# Side-chain preferences of a minibinder against a Clostridiaceae N-acetyltransferase

A phenylalanine projects from a helix of the target, a RimJ/RimL family protein N-acetyltransferase from Clostridiaceae, into a site that mixes hydrophobic and charged side chains. The starting design is a 74-residue minibinder whose second and third helices surround this ring. All structures and changes in binding described here come from computation, not experiment.

Target sequence: MISLRQDIFMEDALKIADWLEDQEIIAHLNEDNQMSRQIRSLVETSRMPLYNQVFNQKGLFYLICLQDESIGYVTFIPKPNGHEIVITIGEKELWGKGYGKSALKKALCEAFFSLRTKTVNAKIKHLNKRSLSLFEHFGFQGDMVKQDLYLLSMDFDTFLKKAA

Starting binder sequence: MKKKDKELAEIIEILLKIIHELEKNGDPKAARILLVSLYLATEKIIKNGNFSEDKIQNYVSRVFKKEFEEFWPD

In silico complex, binder last:
């Protein structure tokens, strides 16, 4: 069972750092490795019950959990006309098993009902065919805006039509 | 919550039971259409009425998030 969790314990923070150091995962994201160094430095120098502060700086951060084990994350970044979603399954052995689909479903429900956003946007590299197929399945549409990047969006009306 | 808020919530709960029964008993597409329609009607009723907007809206957001997670088609 896939769930979204906001509380980030030390084990989760270290997993995220590991994922951000993996070149195959980073290749699909628009992020650099500086975040992983920040996470490891914080864990090494501070014992905290929760590590949320480092993850919530740019937006709202959720762990994707399978049962009770974190396997990836979702970030919602506020934008003038909605929220940008960043979603990844960090455990590569779990790719292609439907967990990304379940996670995106729950993330869209969070965005439209809890955040009450009108539009969800995603930036997906053109070679990331798995993510492109996944987002198109839910009704995201858009075009390549540069040689290597798709800008996809979906509004609440389209979400409701697809839900029916 | 106001008395009006509680009355609306009770009506929503009853209608959700009917929607769940329809899904169980053979027409999941019709159940999803009713779920969408119930949500849209609820939002319009809240917007146009004398409700405790923060409290009733938080209730509606929580309830419908859960229902759409459960009812989403494959």
């Amino acid at each position: 069972m896939i769930s979204l969790r906001q509380d980030i314990f030390m084990e989760d923070a270290l997993k995220i750092a590991d994922w951000l150091e993996d070149q195959e995962i980073i290749a699909h994201l628009n992020e650099d490795n500086q975040m992983s160094r920040q996470i490891r430095s914080l864990v090494e120098t501070s014992r905290m019950p929760l590590y949320n502060q480092v993850f919530n700086q740019k937006g709202l951060f959720y762990l994707i959990c399978l049962q009770d084990e974190s396997i990836g994350y979702v970030t919602f970044i506020p934008k003038p006309n909605g929220h940008e979603i960043v979603i990844t399954i960090g455990e590569k052995e779990l790719w292609g098993k439907g967990y990304g689909k379940s996670a995106l479903k729950k993330a869209l429900c969070e965005a439209f009902f809890s955040l009450r956003t009108k539009t969800v946007n995603a930036k997906i590299k053109h070679l990331n065919k798995r993510s492109l197929s996944l987002f198109e399945h839910f009704g995201f549409q858009g075009d390549m805006v540069k040689q290597d990047l798709y800008l996809l969006s979906m509004d609440f009306d389209t979400f409701l039509k697809k839900a029916a | 919550m106001k008395k009006k808020d509680k009355e609306l919530a009770e009506i929503i709960e009853i209608l959700l039971k009917i929607i769940h029964e329809l899904e169980k008993n053979g027409d999941p597409k019709a159940a999803r259409i009713l779920l969408v329609s119930l949500y849209l009607a609820t939002e319009k009723i809240i917007k146009n009425g004398n409700f405790s907007e923060d409290k009733i809206q938080n209730y509606v957001s929580r309830v419908f998030k859960k229902e759409f997670e459960e009812f989403w088609p494959d």

The ring is target F113, contacted by binder Y39, F64, K65 and F68. Nearby, binder V36 and L40 cover target L160, while W72, in the binder's terminal loop, lies against target K105, F138, F159, K162 and A163. Each mutant is made from the incumbent, the best design so far, and all edits are to the binder.

## Mutant 1

R32E+L40K is predicted to weaken binding greatly. Glutamate loses the arginine's hydrogen bond to the backbone of target A163 and most of its packing against A163 and A164. Lysine only grazes target L160, which leucine covered. Either loss could be responsible.

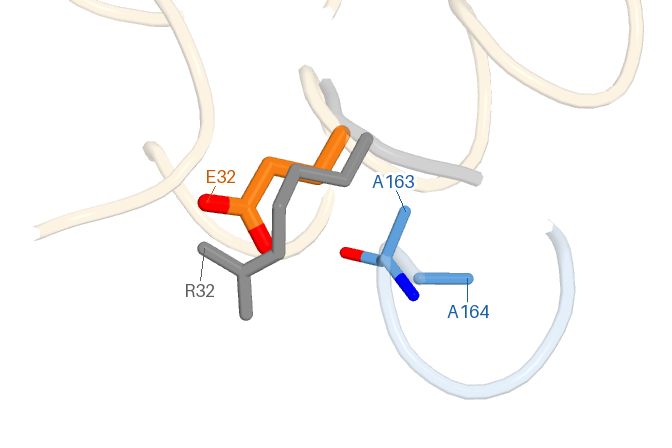
R32E beside target A163 and A164, with the old side chain gray, the new one orange and target residues blue. In every panel, a dashed line is a polar contact in that particular model; the text follows the consensus of the predictions, so the two can differ.

## Mutant 2

R32Q+Y39L+E43D+E69Y underperforms badly in silico. Binder positions 43 and 69 lose their salt bridges to target R116 and K106, respectively, although Y69 still rests against K106 and C109. The hydrogen bond to target A163 and the ring contact with F156 also go, so the cost may be shared.

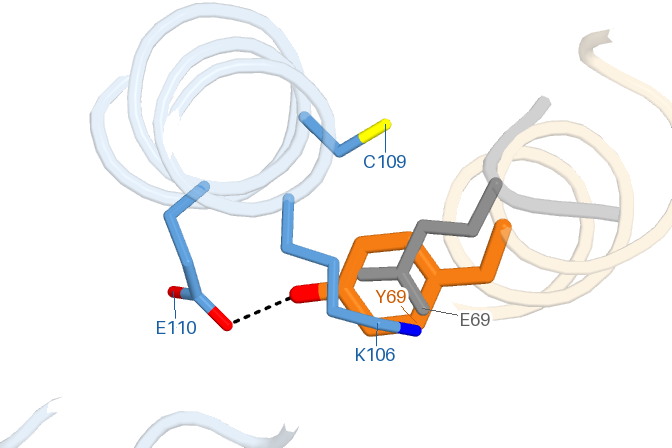
E69Y with target K106, C109 and E110.

## Mutant 3

L40R+F64Y leaves predicted binding about the same, and the starting design remains the incumbent. Arginine keeps the contact with target L160 and adds a salt bridge to D157, while tyrosine still meets target F113. Position 40 can apparently carry a charge when its packing survives.

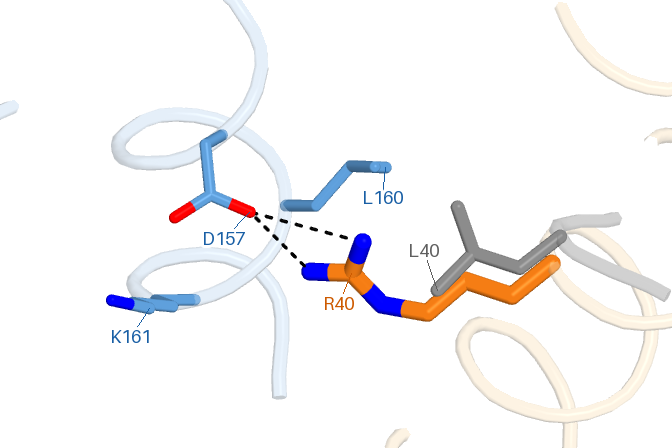
L40R with target D157, L160 and K161.

## Mutant 4

I12V+S61N+W72T+P73F is a better predicted binder and becomes the incumbent, with all four edits carried forward. Binder F73 takes over the tryptophan's contacts with target K105, F138, F159, K162 and A163, a surface whose rings and lysine methylenes plausibly suit a phenyl group. Binder N61 keeps the hydrogen bond to the target F113 backbone and adds packing, while V12 lies off the interface.

Binder D54 and N58 now engage target R116, though binder R32 loses its hydrogen bond. No single edit can be credited.

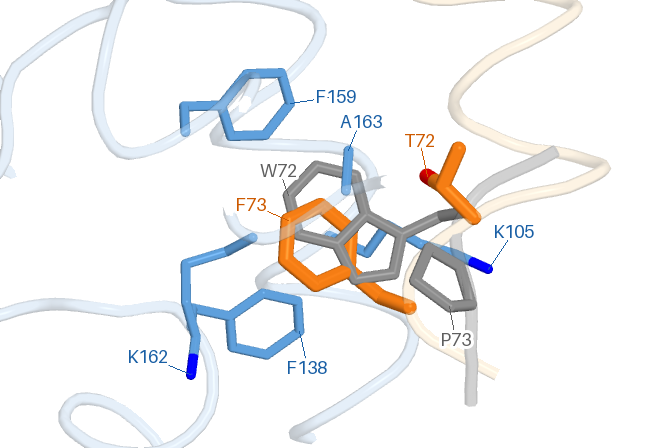
W72T+P73F with target K105, F138, F159, K162 and A163.

## Mutant 5

With Q57Y+F68Y, the modelled interaction gets much weaker. Position 57 remains marginal, and Y68 retains the phenylalanine's partners, target F113, F159, L160 and A163. Burying a hydroxyl among them may be costly. Elsewhere, binder D54 loses its salt bridge and N61 its hydrogen bond.

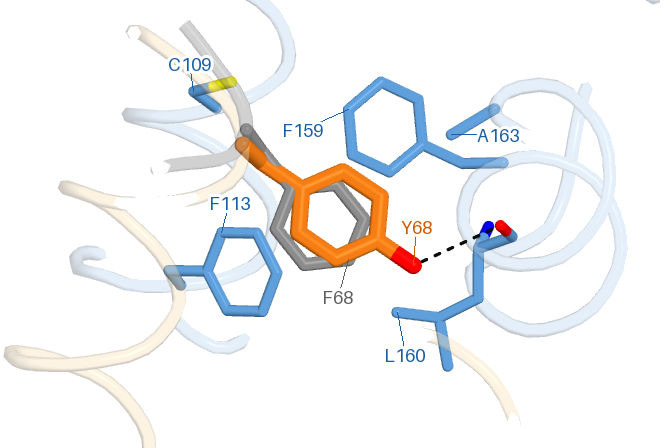
F68Y with target C109, F113, F159, L160 and A163.

## Mutant 6

L15G+N61D+T72P+F73L is expected to hurt. Leucine at 73 no longer reaches target F159 or K162, and proline loses the backbone hydrogen bond to target K105. D61 trades its hold on target F113 for a salt bridge with R116. Glycine, away from the interface, might destabilize the binder's first helix.

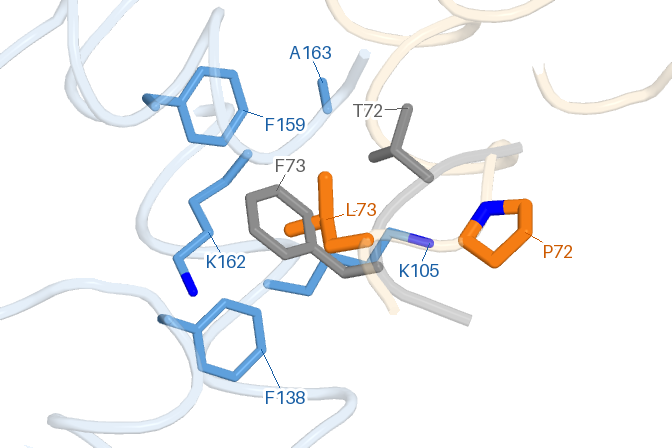
T72P+F73L with target K105, F138, F159, K162 and A163.

## Mutant 7

K29M+K65F is a far poorer predicted binder, with no reliable placement on the target. In the incumbent, K29 is peripheral, but K65 lies along target C109 and F113, pairs with E110 and hydrogen-bonds to S114. Phenylalanine cannot supply those polar bonds, making it the likelier cause.

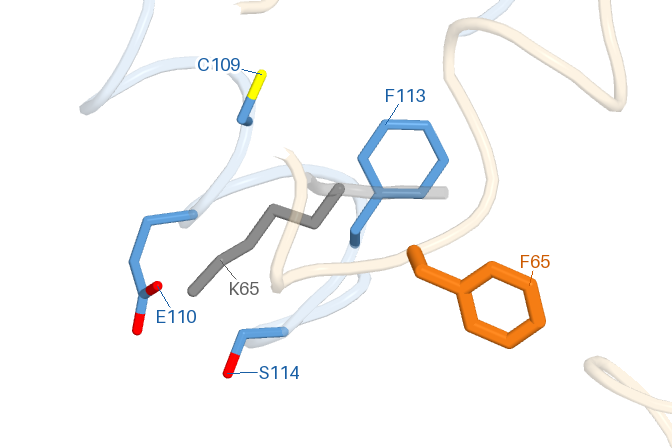
K65F with target C109, E110, F113 and S114.

## Mutant 8

L40Q+F68Y+E69W+F73L underperforms the incumbent in silico. Y68 finds a hydrogen bond to the backbone of target L160, but Q40 and L73 make only glancing contacts, and W69 gives up the salt bridge to target K106. The new bonding seems insufficient to offset these losses.

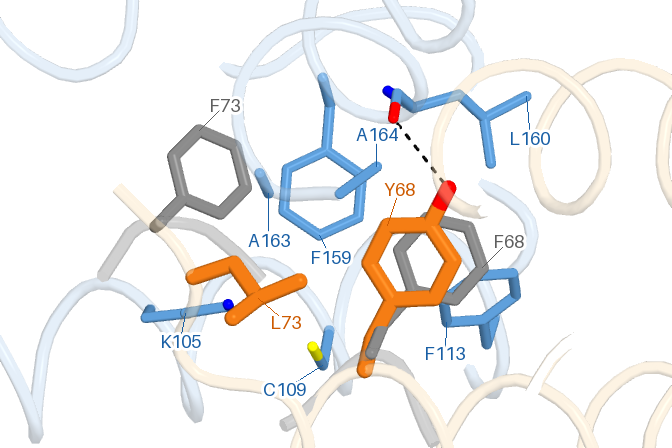
F68Y+F73L with target K105, F113, F159, L160 and A163.

## Mutant 9

A large loss of binding is predicted for R32M+F68Y+F73L+D74S. Tyrosine again bonds to the target backbone, but leucine withdraws from target F138 and F159. Position 74 loses its backbone hydrogen bond to target K101, and position 32 shifts from target A164 to A163. A loosened binder tail may contribute.

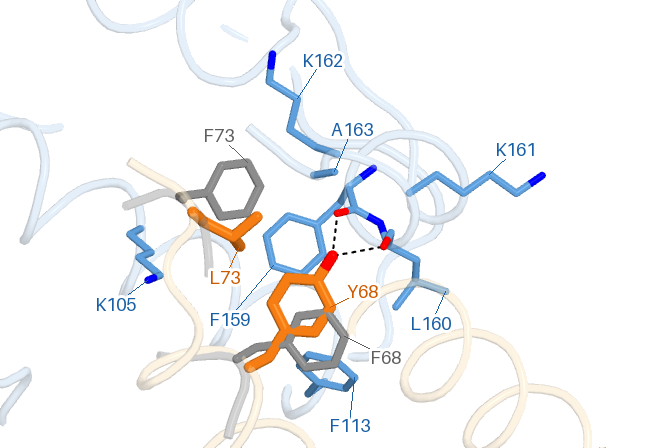
F68Y+F73L with target K105, F113, F159, L160 and K162.

## Mutant 10

K29L+Y39V+D54G+E69S is expected to hurt severely. Valine scarcely reaches target F113 and F156, where the tyrosine ring lay, and G54 and S69 forfeit the salt bridges to target R116 and K106. Position 29 stays peripheral. Lost reach and lost charge probably both matter.

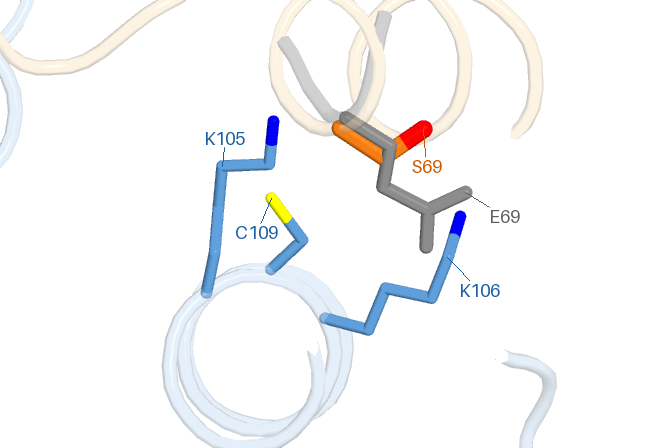
E69S with target K105, K106 and C109.

## Mutant 11

The modelled interaction weakens with L40P+K65R+E69Q+D74R. R65 reproduces the lysine's contacts, but neutral Q69 cannot form a salt bridge with target K106, and R74 leaves target K101. Proline still touches target L160, though it may strain its helix. Extra positive charge probably suits this lysine-rich edge poorly.

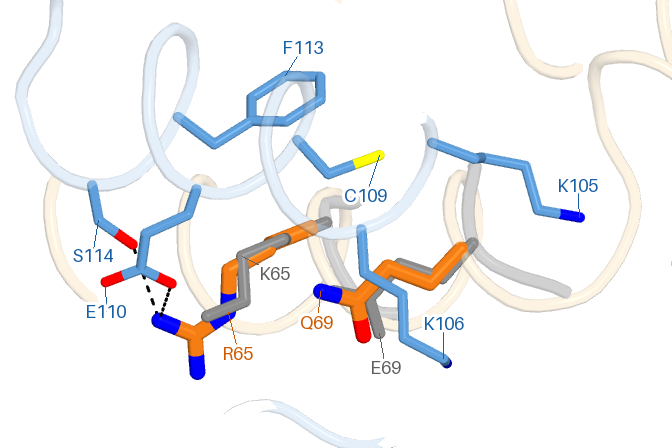
K65R+E69Q with target K105, K106, C109, E110, F113 and S114.

## Mutant 12

Y39V+Q57M+F68Y+D74T falls far below the incumbent in silico. Position 39 exchanges target F113 and F156 for L160, T74 loses the bond to target K101, and M57 stays marginal. As in mutant 5, Y68 keeps its neighbours while binder D54 and N61 lose their polar bonds, hinting that the hydroxyl disturbs the helix's seating.

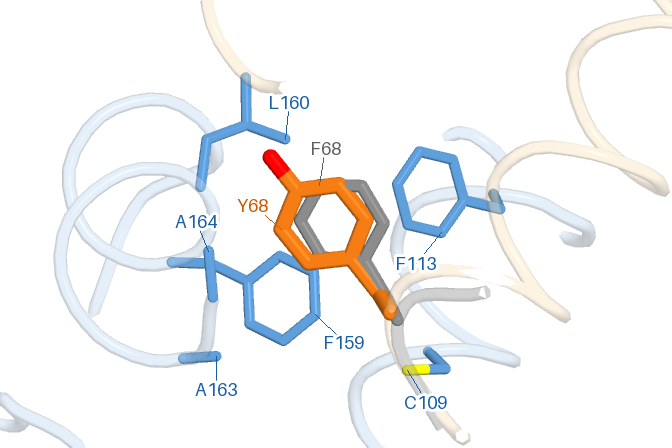
F68Y with target F113, F159, L160, A163 and A164.

## Mutant 13

D54W+N61Y+F68A+F73E is predicted to weaken binding sharply, and no trustworthy complex emerges. The edits remove both binder rings that met target F159, along with the acid paired with target R116. Lost hydrophobic packing is a reasonable explanation, though it rests on the old contacts alone.

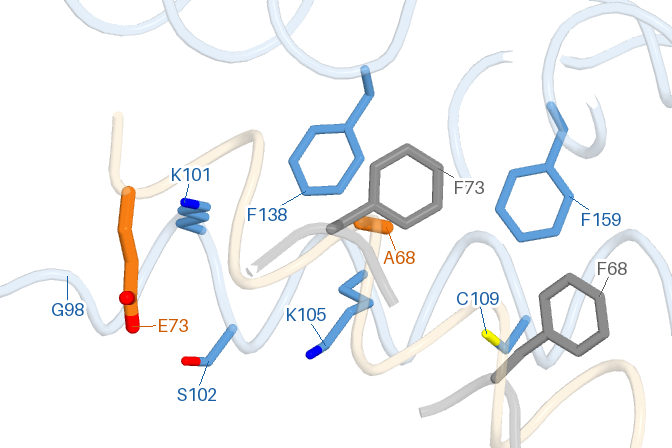
F68A+F73E, with the mutant laid onto the incumbent's pose, near target K105, C109, F138 and F159.

## Mutant 14

H20R+E23H outperforms the incumbent in silico and replaces it, so both edits are carried forward. These positions lie in the binder's first helix and make no lasting target contact before or after. The contacts do not explain the gain.

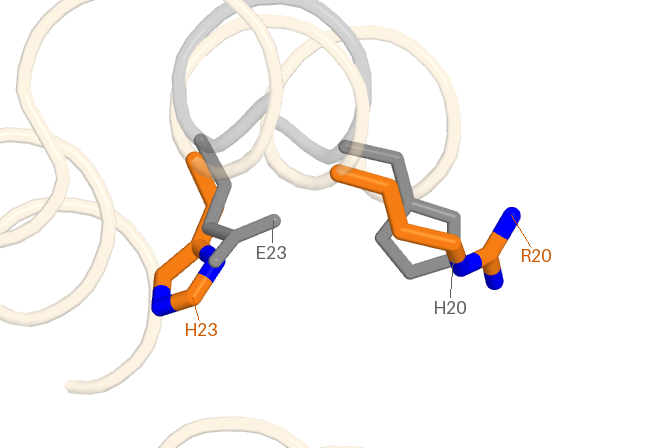
H20R+E23H, with no target residue close enough to draw.

## Mutant 15

Q57E+N61R+E69I+F73L is a poorer predicted binder. Here leucine retains the phenylalanine's partners and position 57 remains marginal, which points toward electrostatics. R61 brings a positive charge close to target R116, which loses its salt bridge with binder D54, and I69 cannot pair its way to the charge on target K106.

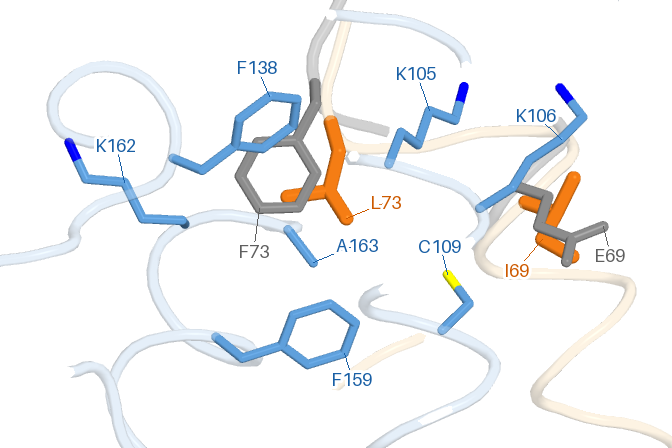
E69I+F73L with target K105, K106, C109, F138 and F159.

## Mutant 16

D54W+F64E is expected to hurt greatly, and the binder's position becomes uncertain. Tryptophan removes the acid facing target R116. The incumbent's F64 only brushes target F113, so any harm from glutamate might instead come through the binder's own packing.

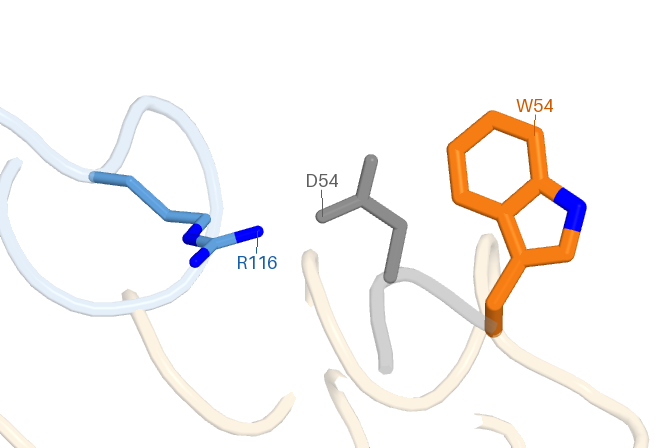
D54W near target R116, with the mutant laid onto the incumbent's pose.

## Mutant 17

L34F+S37L+N58D+F73E weakens the modelled interaction. Positions 34 and 37 stay clear of the target, while binder D58 and D74 gain salt bridges to target R116 and K101. Glutamate at 73, however, abandons target F138 and F159, suggesting that added ion pairs do not make up for the missing ring.

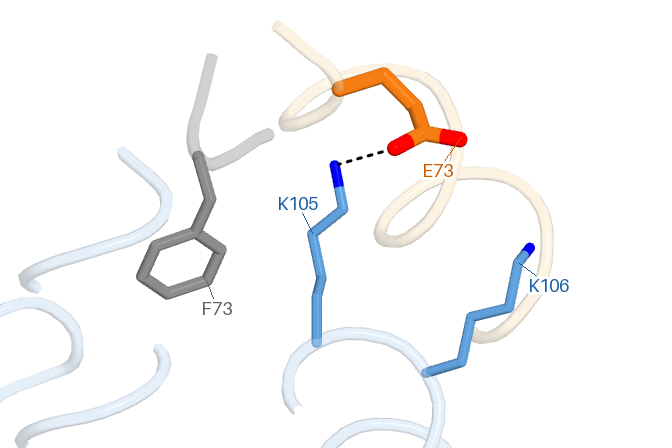
F73E near target K105 and K106, with the old binder laid onto the new pose.

## Mutant 18

I33M+K65Q+F68D+E69L underperforms heavily in silico and yields no dependable binding geometry. Aspartate puts a charge where binder F68 met a hydrophobic surface, and Q65 and L69 remove the charged partners of target E110 and K106. I33 had little contact to lose.

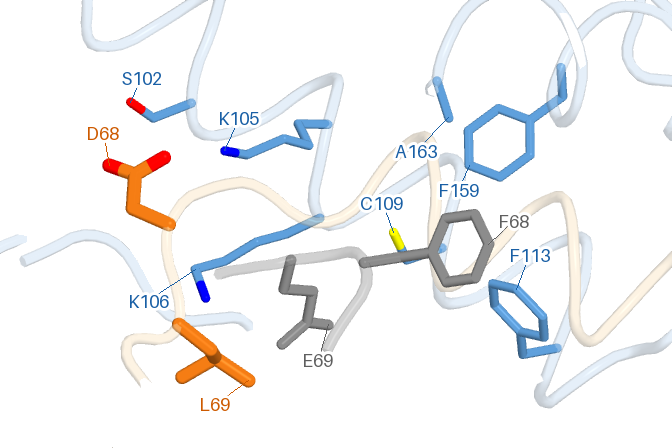
F68D+E69L, with the mutant laid onto the incumbent's pose, near target K105, K106, F113 and F159.

## Mutant 19

Predicted binding is much weaker for D54G+F68L+E69I+F73M. L68 loses target L160, and M73 keeps only a faint contact with target K105, so hydrophobicity alone may not replace the rings. The salt bridges to target R116 and K106 also disappear, which prevents assigning a single cause.

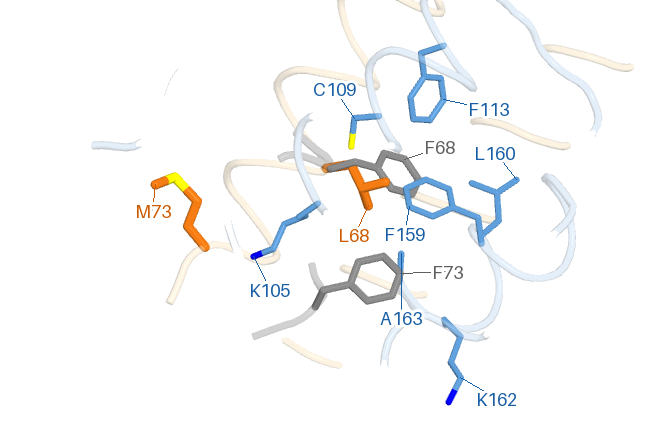
F68L+F73M with target K105, F113, F159, L160 and K162.

## The final design and what the target favors

The best design overall is mutant 14, which carries I12V+H20R+E23H+S61N+W72T+P73F. It is a better predicted binder than the starting design, and its interface is modelled with confidence.

Final binder sequence: MKKKDKELAEIVEILLKIIRELHKNGDPKAARILLVSLYLATEKIIKNGNFSEDKIQNYVNRVFKKEFEEFTFD

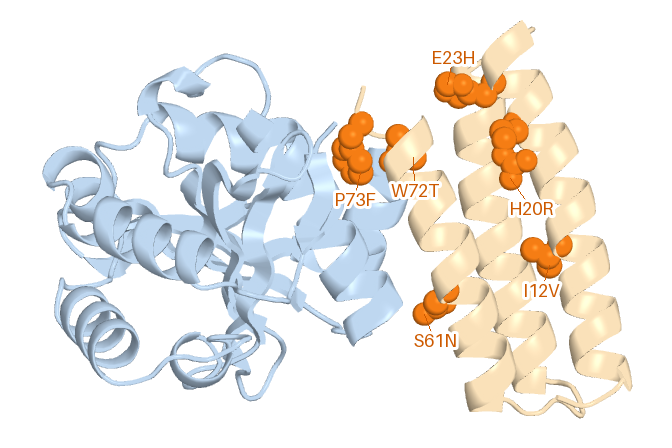
The final complex, with the target pale blue, the binder pale orange and side chains that differ from the start as orange spheres.

The predictions favor an aromatic centre: binder F68 against target F113, F159, L160 and A163, binder F73 against target F138 and F159, and binder Y39 against target F113 and F156. Binder V36 and L40 cover target L160, with arginine apparently tolerated at 40.

Around this centre, they favor matched polar groups. Acids at binder 54 and 69 face target R116 and K106, and a long basic side chain at 65 reaches target E110 and S114. Asparagines at 58 and 61 hydrogen-bond to target R116 and the F113 backbone, respectively.

The predictions disfavor tyrosine at 68, smaller or charged replacements for the central rings, removal of the paired acids, and positive charge beside target R116. Because every mutant combines edits, these preferences are inferences, best supported at 68 and 73, where every mutant that replaces either phenylalanine underperforms in silico.